# Nanobody recognition of a Stygiolobus DUF2226 protein

The target was a DUF2226 domain-containing protein from Stygiolobus.

Target sequence: MVELKNDERIFRFVMKFIELREKLGDNLIKVTLEENKNEIVVYVRDKVDFTIDSVKFKSIKEELKEKLTQINGVRKVIFEENKVKVFVDKIYPELFETVSVTVYEIGKEFGEEIEWEIEEIT

Starting nanobody, numbered sequentially along the chain: EVQLVESGGGLVQTGDSLRLSCAASGSTGRFKEMAWFRQAPGKQRELVARVKSDGGTSYADFAKVRFTISRDTAKQTVYLQMSSLRPEDTAVYYCAVVHGYRLYWGQGTQVTVSS

Folding the sequences together gives this model.
């Protein structure tokens, strides 16, 4: 049966989590196993400059920047200490809602409530 | 469910003042942001003014001098004081609130400014 192998994999995952928590500190948000169990996904605030075999990093700030800048009308995304500021050409309903939903969906993926503001570029 | 009820619209003359009110209900939490938008015939709905949970305000350029947004947090009510009204201010004015991840809208109140 696979139960002994599952316990060994769980133990190795816990040990990896402890190492990652020590290495990343406050940058670490969570760690998950992919469905195929070939890959560990490490969720962080800021992107990292290193790689680890069989580990994929996802950065909440990089995801926010990538997804928000793809929205038509968004010109700039700035990260402040505890919020993301989204600068747009003009605030109108459809843009406001698209930004809001985008931030919510990323927050849901990372397990984080994201503070955000929208501002018109002047 | 969040419900918004606007009031205070009507027919006025150029130079008059109006005060719009919007009462928000249906939520136990604080609204992150409350705002007024307007839509003139044939145009897109545009932001007039907004007030954030920290009390900060911002205004569209056309509103900065003549309009004042305020909120009564205890009543969950937002106001728009409009002064020196002009015919180009004729529009349906919509209240909007941000709660959670959603933007909620009232049904609007008509403001008509005659010359």
């Amino acid at each position: 049966m696979v139960e002994l192998k599952n316990d060994e994999r769980i133990f190795r995952f816990v040990m990896k989590f402890i190492e990652l928590r020590e290495k990343l500190g406050d940058n670490l948000i969570k760690v998950t196993l992919e469905e195929n169990k070939n890959e560990i996904v490490v969720y962080v605030r800021d992107k990292v400059d290193f790689t680890i075999d069989s580990v994929k990093f996802k950065s909440i700030k990089e995801e926010l920047k990538e997804k928000l800048t793809q929205i038509n009308g968004v010109r700039k995304v700035i990260f402040e200490e505890n919020k993301v500021k989204v600068f747009v050409d003009k605030i109108y309903p459809e843009l406001f809602e698209t930004v809001s939903v985008t931030v919510y969906e990323i927050g849901k993926e990372f397990g984080e409530e994201i503070e955000w503001e929208i501002e018109e570029i002047t | 469910e969040v419900q918004l009820v606007e009031s205070g619209g009507g027919l006025v003359q150029t130079g008059d003042s109006l005060r719009l009110s919007c009462a928000a209900s249906g939520s136990t939490g604080r609204f992150k942001e409350m705002a007024w938008f307007r839509q003139a015939p044939g145009k897109q709905r545009e932001l007039v003014a907004r007030v954030k949970s920290d009390g900060g305000t911002s205004y569209a350029d056309f509103a900065k001098v003549r309009f004042t947004i305020s909120r009564d947090t205890a009543k969950q009510t937002v106001y728009l004081q409009m002064s020196s009204l002009r015919p180009e201010d004729t529009a349906v004015y919509y209240c909007a609130v941000v709660h959670g991840y959603r933007l909620y809208w009232g049904q609007g109140t008509q403001v008509t400014v005659s010359s």

All structures here were computed, and every statement about binding is a prediction from those models, not a measurement.

1. The first variant combined K32F and E33M in CDR1, and was predicted to impair binding. Two charged side chains became hydrophobic, but neither the starting design nor the variant settled into a reliable pose, so contacts could not explain the difference. The starting design remained the baseline.

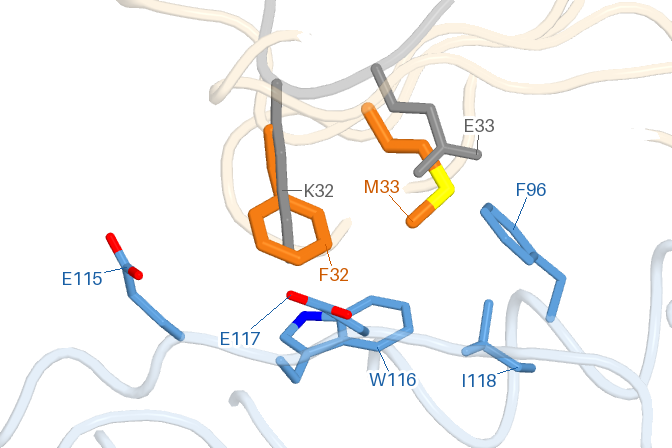
K32F and E33M near target Phe96 and Trp116, with old side chains gray, new ones orange and target residues blue. In every panel, a dashed line is a polar contact in that particular model; some don't hold up in repeat predictions, and the text doesn't count them.

2. With G100M and Y101P in CDR3, predicted affinity increased greatly. A well-defined complex appeared, in which Met100 lay against the target's Tyr104 and Trp116. Pro101 rested on target Val101 and Tyr104, and its backbone formed a hydrogen bond with target Ser100. Methionine's flexible, nonpolar chain suits aromatic surfaces, and proline may have held the loop in a fitting shape, though their shares could not be separated here. This variant became the baseline.

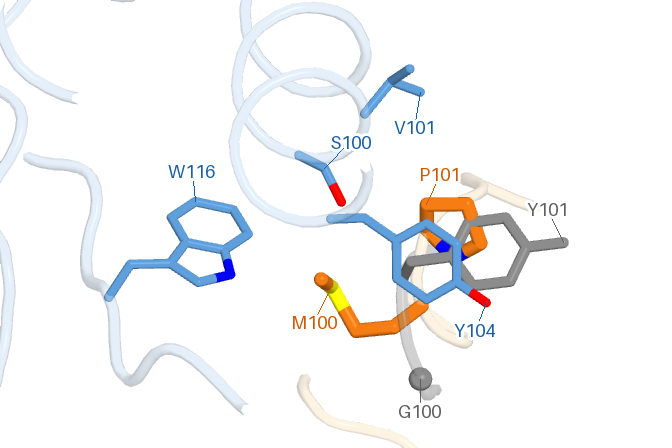
G100M and Y101P with target Ser100, Val101, Tyr104 and Trp116.

3. R50T in CDR2, together with V98F in CDR3, gave a large predicted loss. In the baseline, Arg50 hydrogen-bonded to the backbone of target Ile118, and Val98 sat against target Phe96. The variant had no dependable pose. Threonine may have been too short to reach the target strand, or phenylalanine too bulky for valine's place. Neither edit was kept.

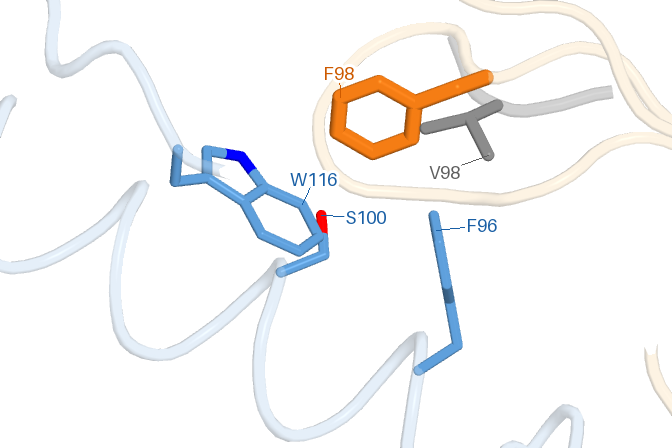
V98F beside target Phe96, Ser100 and Trp116.

4. The modelled interaction got weaker with the CDR3 edits R102K and L103V. Arg102 had formed a salt bridge with target Glu97, whereas lysine, despite its equal charge, only grazed target Ser100. Valine preserved Leu103's packing against target Phe96 and Glu97, but lost its reach to Pro93 and its backbone hydrogen bond to Glu97. A new contact between framework Phe37 and target Ile91 apparently did not compensate, and the baseline stood.

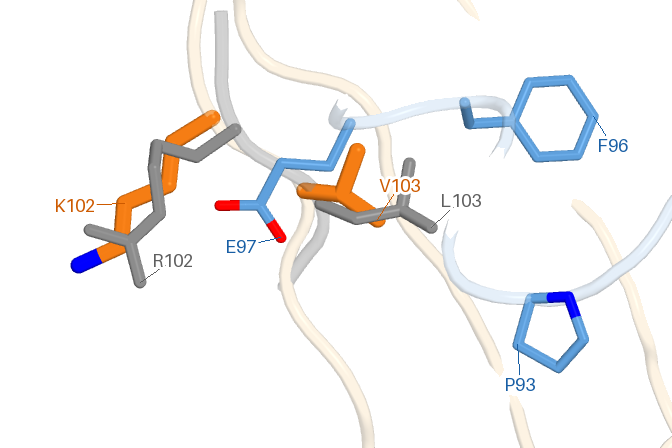
R102K and L103V with target Pro93, Phe96 and Glu97.

5. M100N, made alone in CDR3, lowered predicted affinity. Where methionine had covered target Tyr104 and Trp116, the shorter, polar asparagine merely brushed Ser100 and Tyr104. The binder's Leu103 also lost its backbone hydrogen bond to target Glu97. This suggested that the aromatic patch favored a long, nonpolar partner, and Met100 was retained.

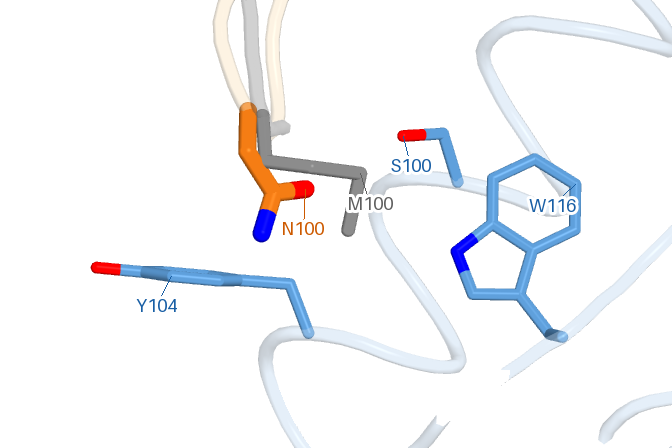
M100N with target Ser100, Tyr104 and Trp116.

6. The CDR1 edit E33D was predicted to improve binding. It kept the negative charge while shortening the side chain by one methylene group. Both residues lay against target Phe96, so the contacts offered no clear explanation, although the more compact aspartate may have fitted more easily beside the ring. Asp33 was carried into the new baseline.

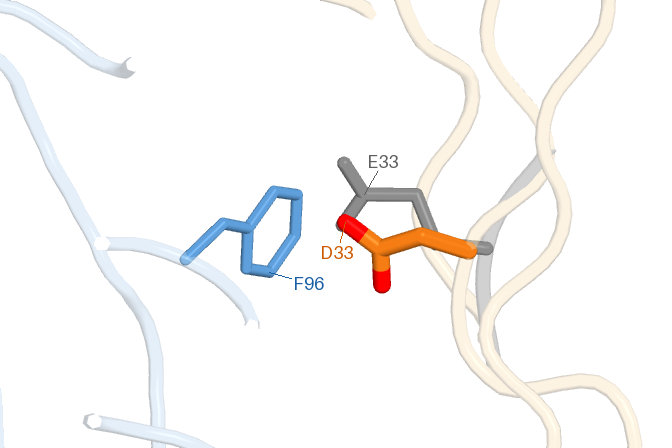
E33D next to target Phe96.

7. P101V in CDR3 made the modelled interaction much weaker. Proline had packed against target Val101 and Tyr104, with a backbone hydrogen bond to Ser100, but with valine the complex could no longer be placed reliably. Since valine is also small and nonpolar, the result pointed to proline's ring shape and its restraint on the backbone. The edit was dropped.

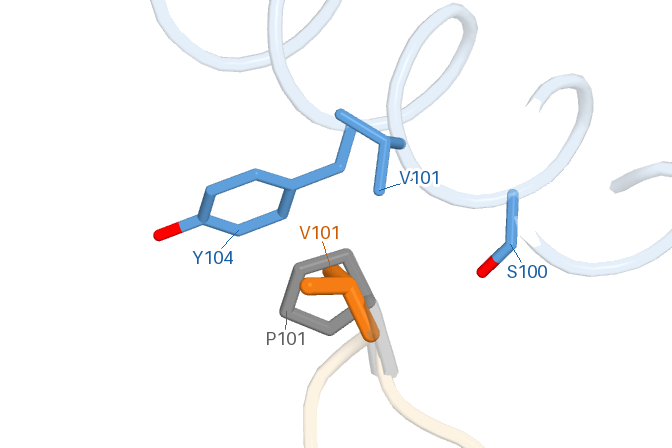
P101V with target Ser100, Val101 and Tyr104.

8. Predicted affinity fell sharply when D33L in CDR1 was paired with L103V in CDR3. Asp33 and Leu103 had both touched target Phe96, and Leu103 had also packed against Glu97 and bonded to it through the backbone. No convincing pose remained. Val103 had allowed a pose in variant 4, which cast some suspicion on the bulkier Leu33, but the other residues differed too. The baseline was unchanged.

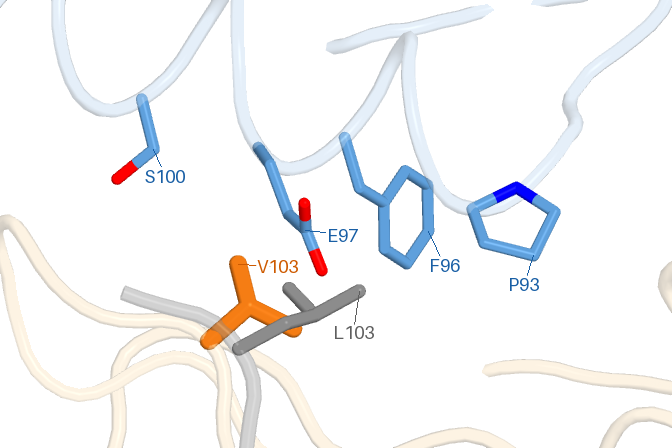
L103V near target Pro93, Phe96, Glu97 and Ser100.

9. A large predicted loss followed P101T and L103G, both in CDR3. These replaced the proline lying on target Val101 and Tyr104 and the leucine lying on Phe96 and Glu97, and the binding geometry became uncertain. Threonine lacks proline's ring and glycine has no side chain, so the loop probably lost both rigidity and nonpolar surface. Both edits were discarded.

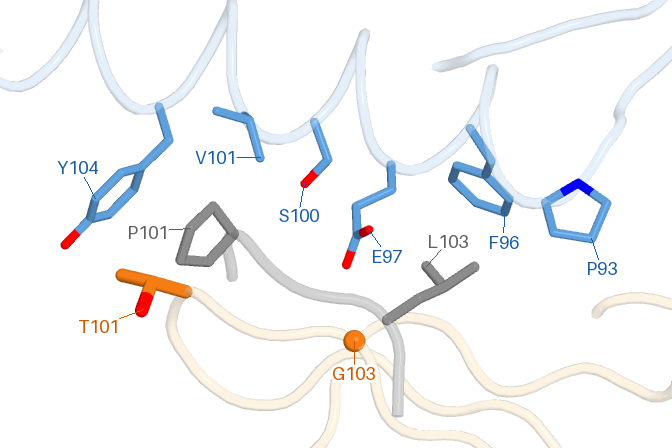
P101T and L103G, laid onto the baseline's pose, with target Phe96, Glu97, Val101 and Tyr104.

10. On its own, L103N in CDR3 was predicted to impair binding severely. Leucine's packing on target Phe96 and Glu97 and its backbone hydrogen bond gave way to a model with no settled pose. Asparagine is branched at the same atom as leucine but ends in a polar amide, so nonpolar character probably mattered at this site. Leu103 stayed.

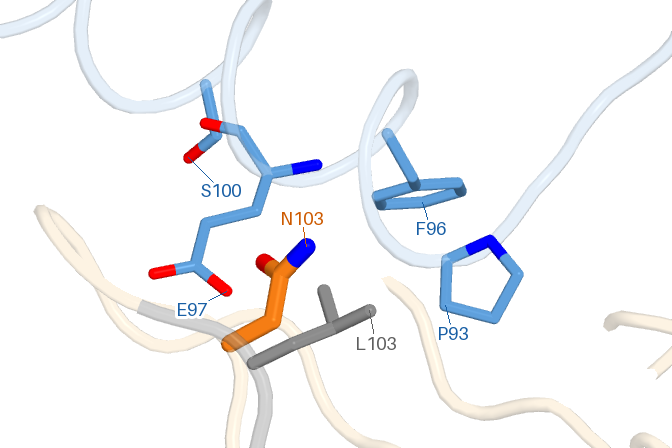
L103N with target Pro93, Phe96, Glu97 and Ser100.

11. K32H in CDR1 produced a predicted gain. Lysine had already packed against target Trp116 and hydrogen-bonded to its backbone. Histidine kept both interactions and added a further hydrogen bond to the same residue. Its flat ring, which can donate or accept hydrogen bonds, plausibly complemented tryptophan better than a flexible charged chain. The variant became the baseline.

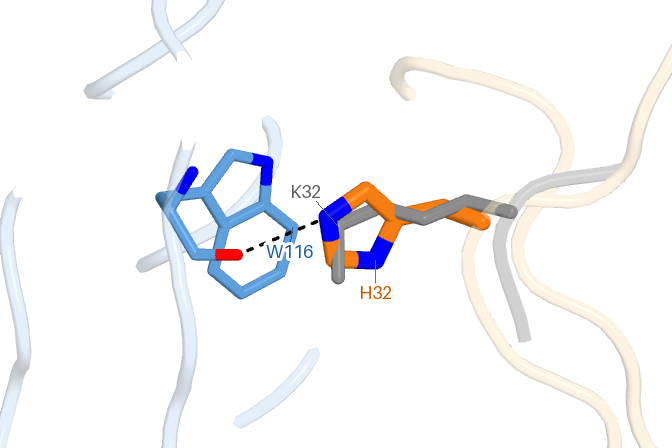
K32H beside target Trp116.

12. For D33S in CDR1 with L103P in CDR3, predicted affinity was far lower. Serine hardly reached target Phe96, on which aspartate had rested. Pro103 packed on target Phe96 and Glu97, but leucine's Pro93 contact and backbone hydrogen bond to Glu97 disappeared, the latter consistent with proline's lack of an amide hydrogen. Elsewhere, His32 lost its added bond to target Trp116, and Pro101 left target Val101. Although the binder's Arg50 and Lys52 gained contacts with target Glu117, the variant was set aside.

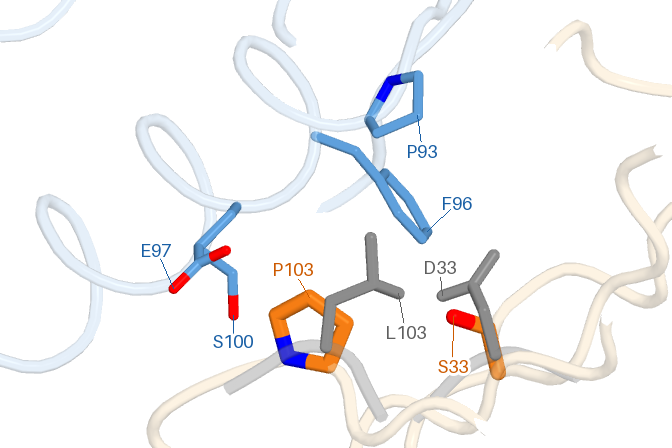
D33S and L103P with target Pro93, Phe96, Glu97 and Ser100.

13. K52R in CDR2 and P101Y in CDR3 together caused a steep decrease in predicted affinity. Lys52 had formed a salt bridge with target Glu119, and Pro101 had fitted against target Val101 and Tyr104, but the variant lacked a credible pose. Arginine preserved the charge, while tyrosine restored the starting residue and removed the proline. The latter seemed the likelier cause, given variant 7, though it was not isolated. Neither edit was adopted.

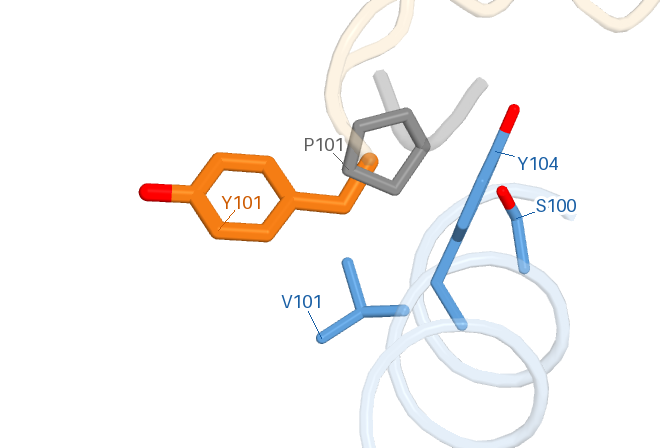
P101Y with target Ser100, Val101 and Tyr104.

14. The modelled interaction became far weaker with H32K in CDR1 and M100G in CDR3, both returns to starting residues. Lys32 formed a salt bridge with target Glu113 in place of histidine's contacts with Trp116. Glycine only skimmed target Ser100, giving up methionine's hold on Tyr104 and Trp116. The binder also lost the Asp33 contact with Phe96 and the Arg50 salt bridge with Glu119. New salt bridges, from binder Glu46 to target Lys90 and binder Lys52 to target Glu117, apparently could not replace the aromatic packing. The baseline held.

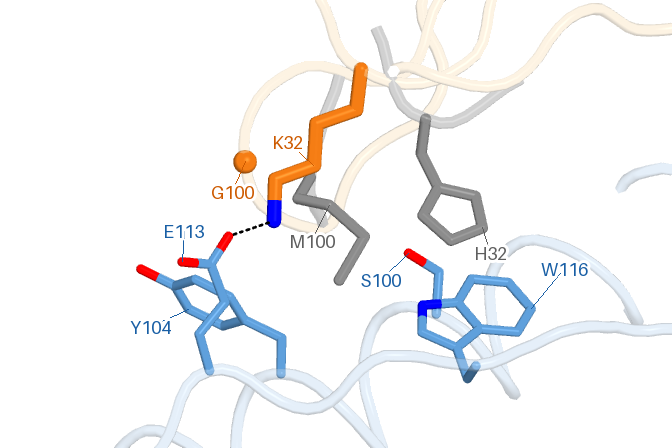
H32K and M100G with target Ser100, Tyr104, Glu113 and Trp116.

15. The CDR3 pair P101L and R102K was predicted to impair binding greatly. Proline had engaged target Ser100, Val101 and Tyr104, while arginine had packed against Glu97 and formed a salt bridge with it. The variant could not be positioned with confidence. Leucine, like valine, offered nonpolar surface without proline's constraint, and lysine had failed to keep that salt bridge in variant 4, so either could have contributed. Both were left behind.

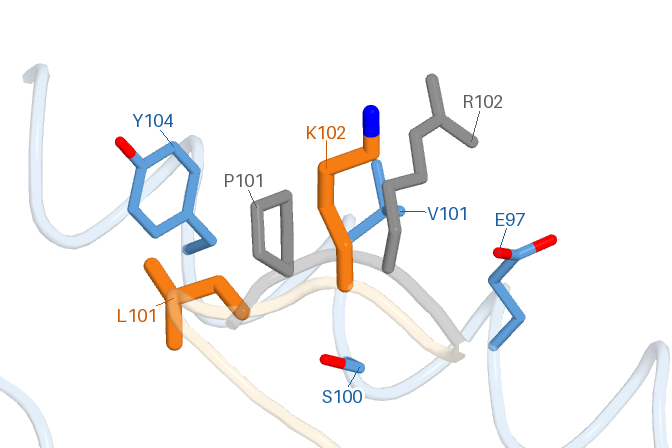
P101L and R102K, laid onto the baseline's pose, with target Glu97, Ser100, Val101 and Tyr104.

16. With M34E in CDR1 and H99Y in CDR3, predicted affinity was higher. Neither position made a persistent contact with the target before or after, so direct interactions did not account for the result. Both adjoined contacting residues, the binder's Asp33 and Met100, and may have influenced how the loops were presented. The two edits entered the baseline together.

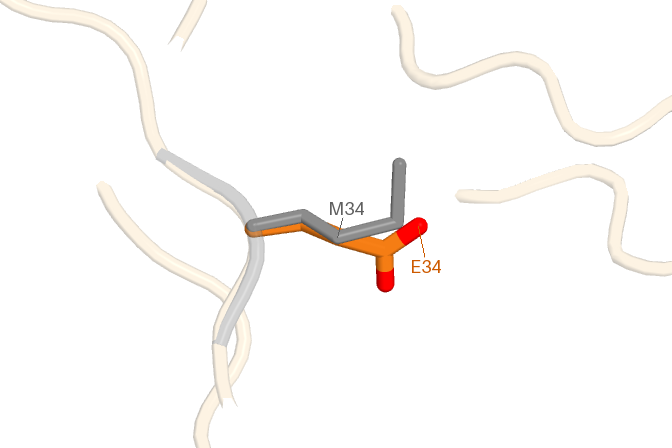
M34E, with no target residue near enough to be drawn.

17. D54Y in CDR2, combined with P101T in CDR3, led to a large predicted loss. Tyrosine removed a negative charge that had sat close to target Glu117, and packed against Glu115 instead. Threonine made only glancing contact with target Glu97, Val101 and Glu105, without proline's packing or its backbone bond to Ser100. The pose shifted, and His32 abandoned target Trp116 for Tyr104, while Asp33 bonded to target Ser100 and Phe37 met target Phe96. Any benefit from relieving charge repulsion may have been masked by losing the proline. The baseline was retained.

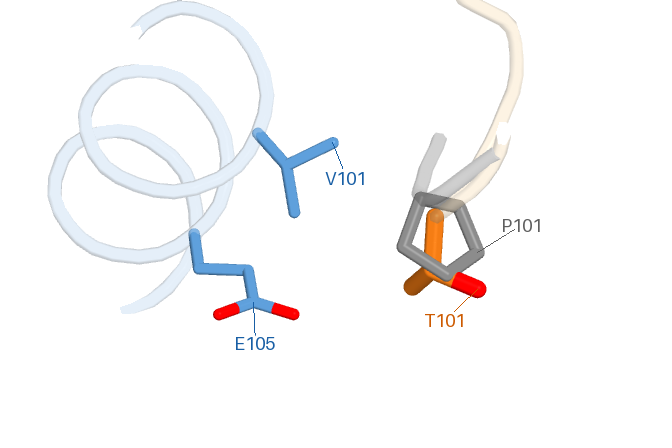
P101T with target Val101 and Glu105, the old binder laid onto the new pose.

The best design overall was variant 16, carrying K32H, E33D, M34E, H99Y, G100M and Y101P. Its interface was modelled with confidence, and its predicted affinity was far higher than that of the starting design.

Final sequence: EVQLVESGGGLVQTGDSLRLSCAASGSTGRFHDEAWFRQAPGKQRELVARVKSDGGTSYADFAKVRFTISRDTAKQTVYLQMSSLRPEDTAVYYCAVVYMPRLYWGQGTQVTVSS

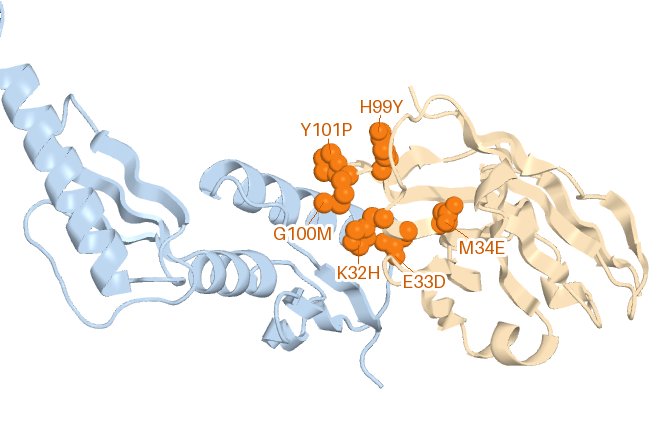
The final complex, with the target pale blue, the binder pale orange and side chains that differ from the start as orange spheres.

The predictions favored a binder that covered the target's helical face from Pro93 to Tyr104 and the strand from Trp116 to Glu119. Single edits gave the clearest preferences: long, nonpolar Met100 against target Tyr104 and Trp116; rigid Pro101 against Ser100, Val101 and Tyr104; hydrophobic Leu103 against Pro93 and Glu97, with its backbone hydrogen bond intact; hydrogen-bonding His32 at Trp116; and compact Asp33 beside Phe96.

Support came from the binder's Val98 on target Phe96, its framework Phe37, Arg45 and Trp105 on Pro93, and Leu47 on Ile91. Positively charged Arg50 and Lys52 paired with target Glu119, and Arg50 also bonded to the Ile118 backbone. These contributions were not tested singly, nor were those of the binder's Glu34, Tyr99 and Arg102, or Asp54 with its unresolved like-charge approach to target Glu117. The models argued against replacing Pro101, placing short or polar residues at binder positions 100 and 103, and trading packing on the target's aromatic rings for salt bridges elsewhere.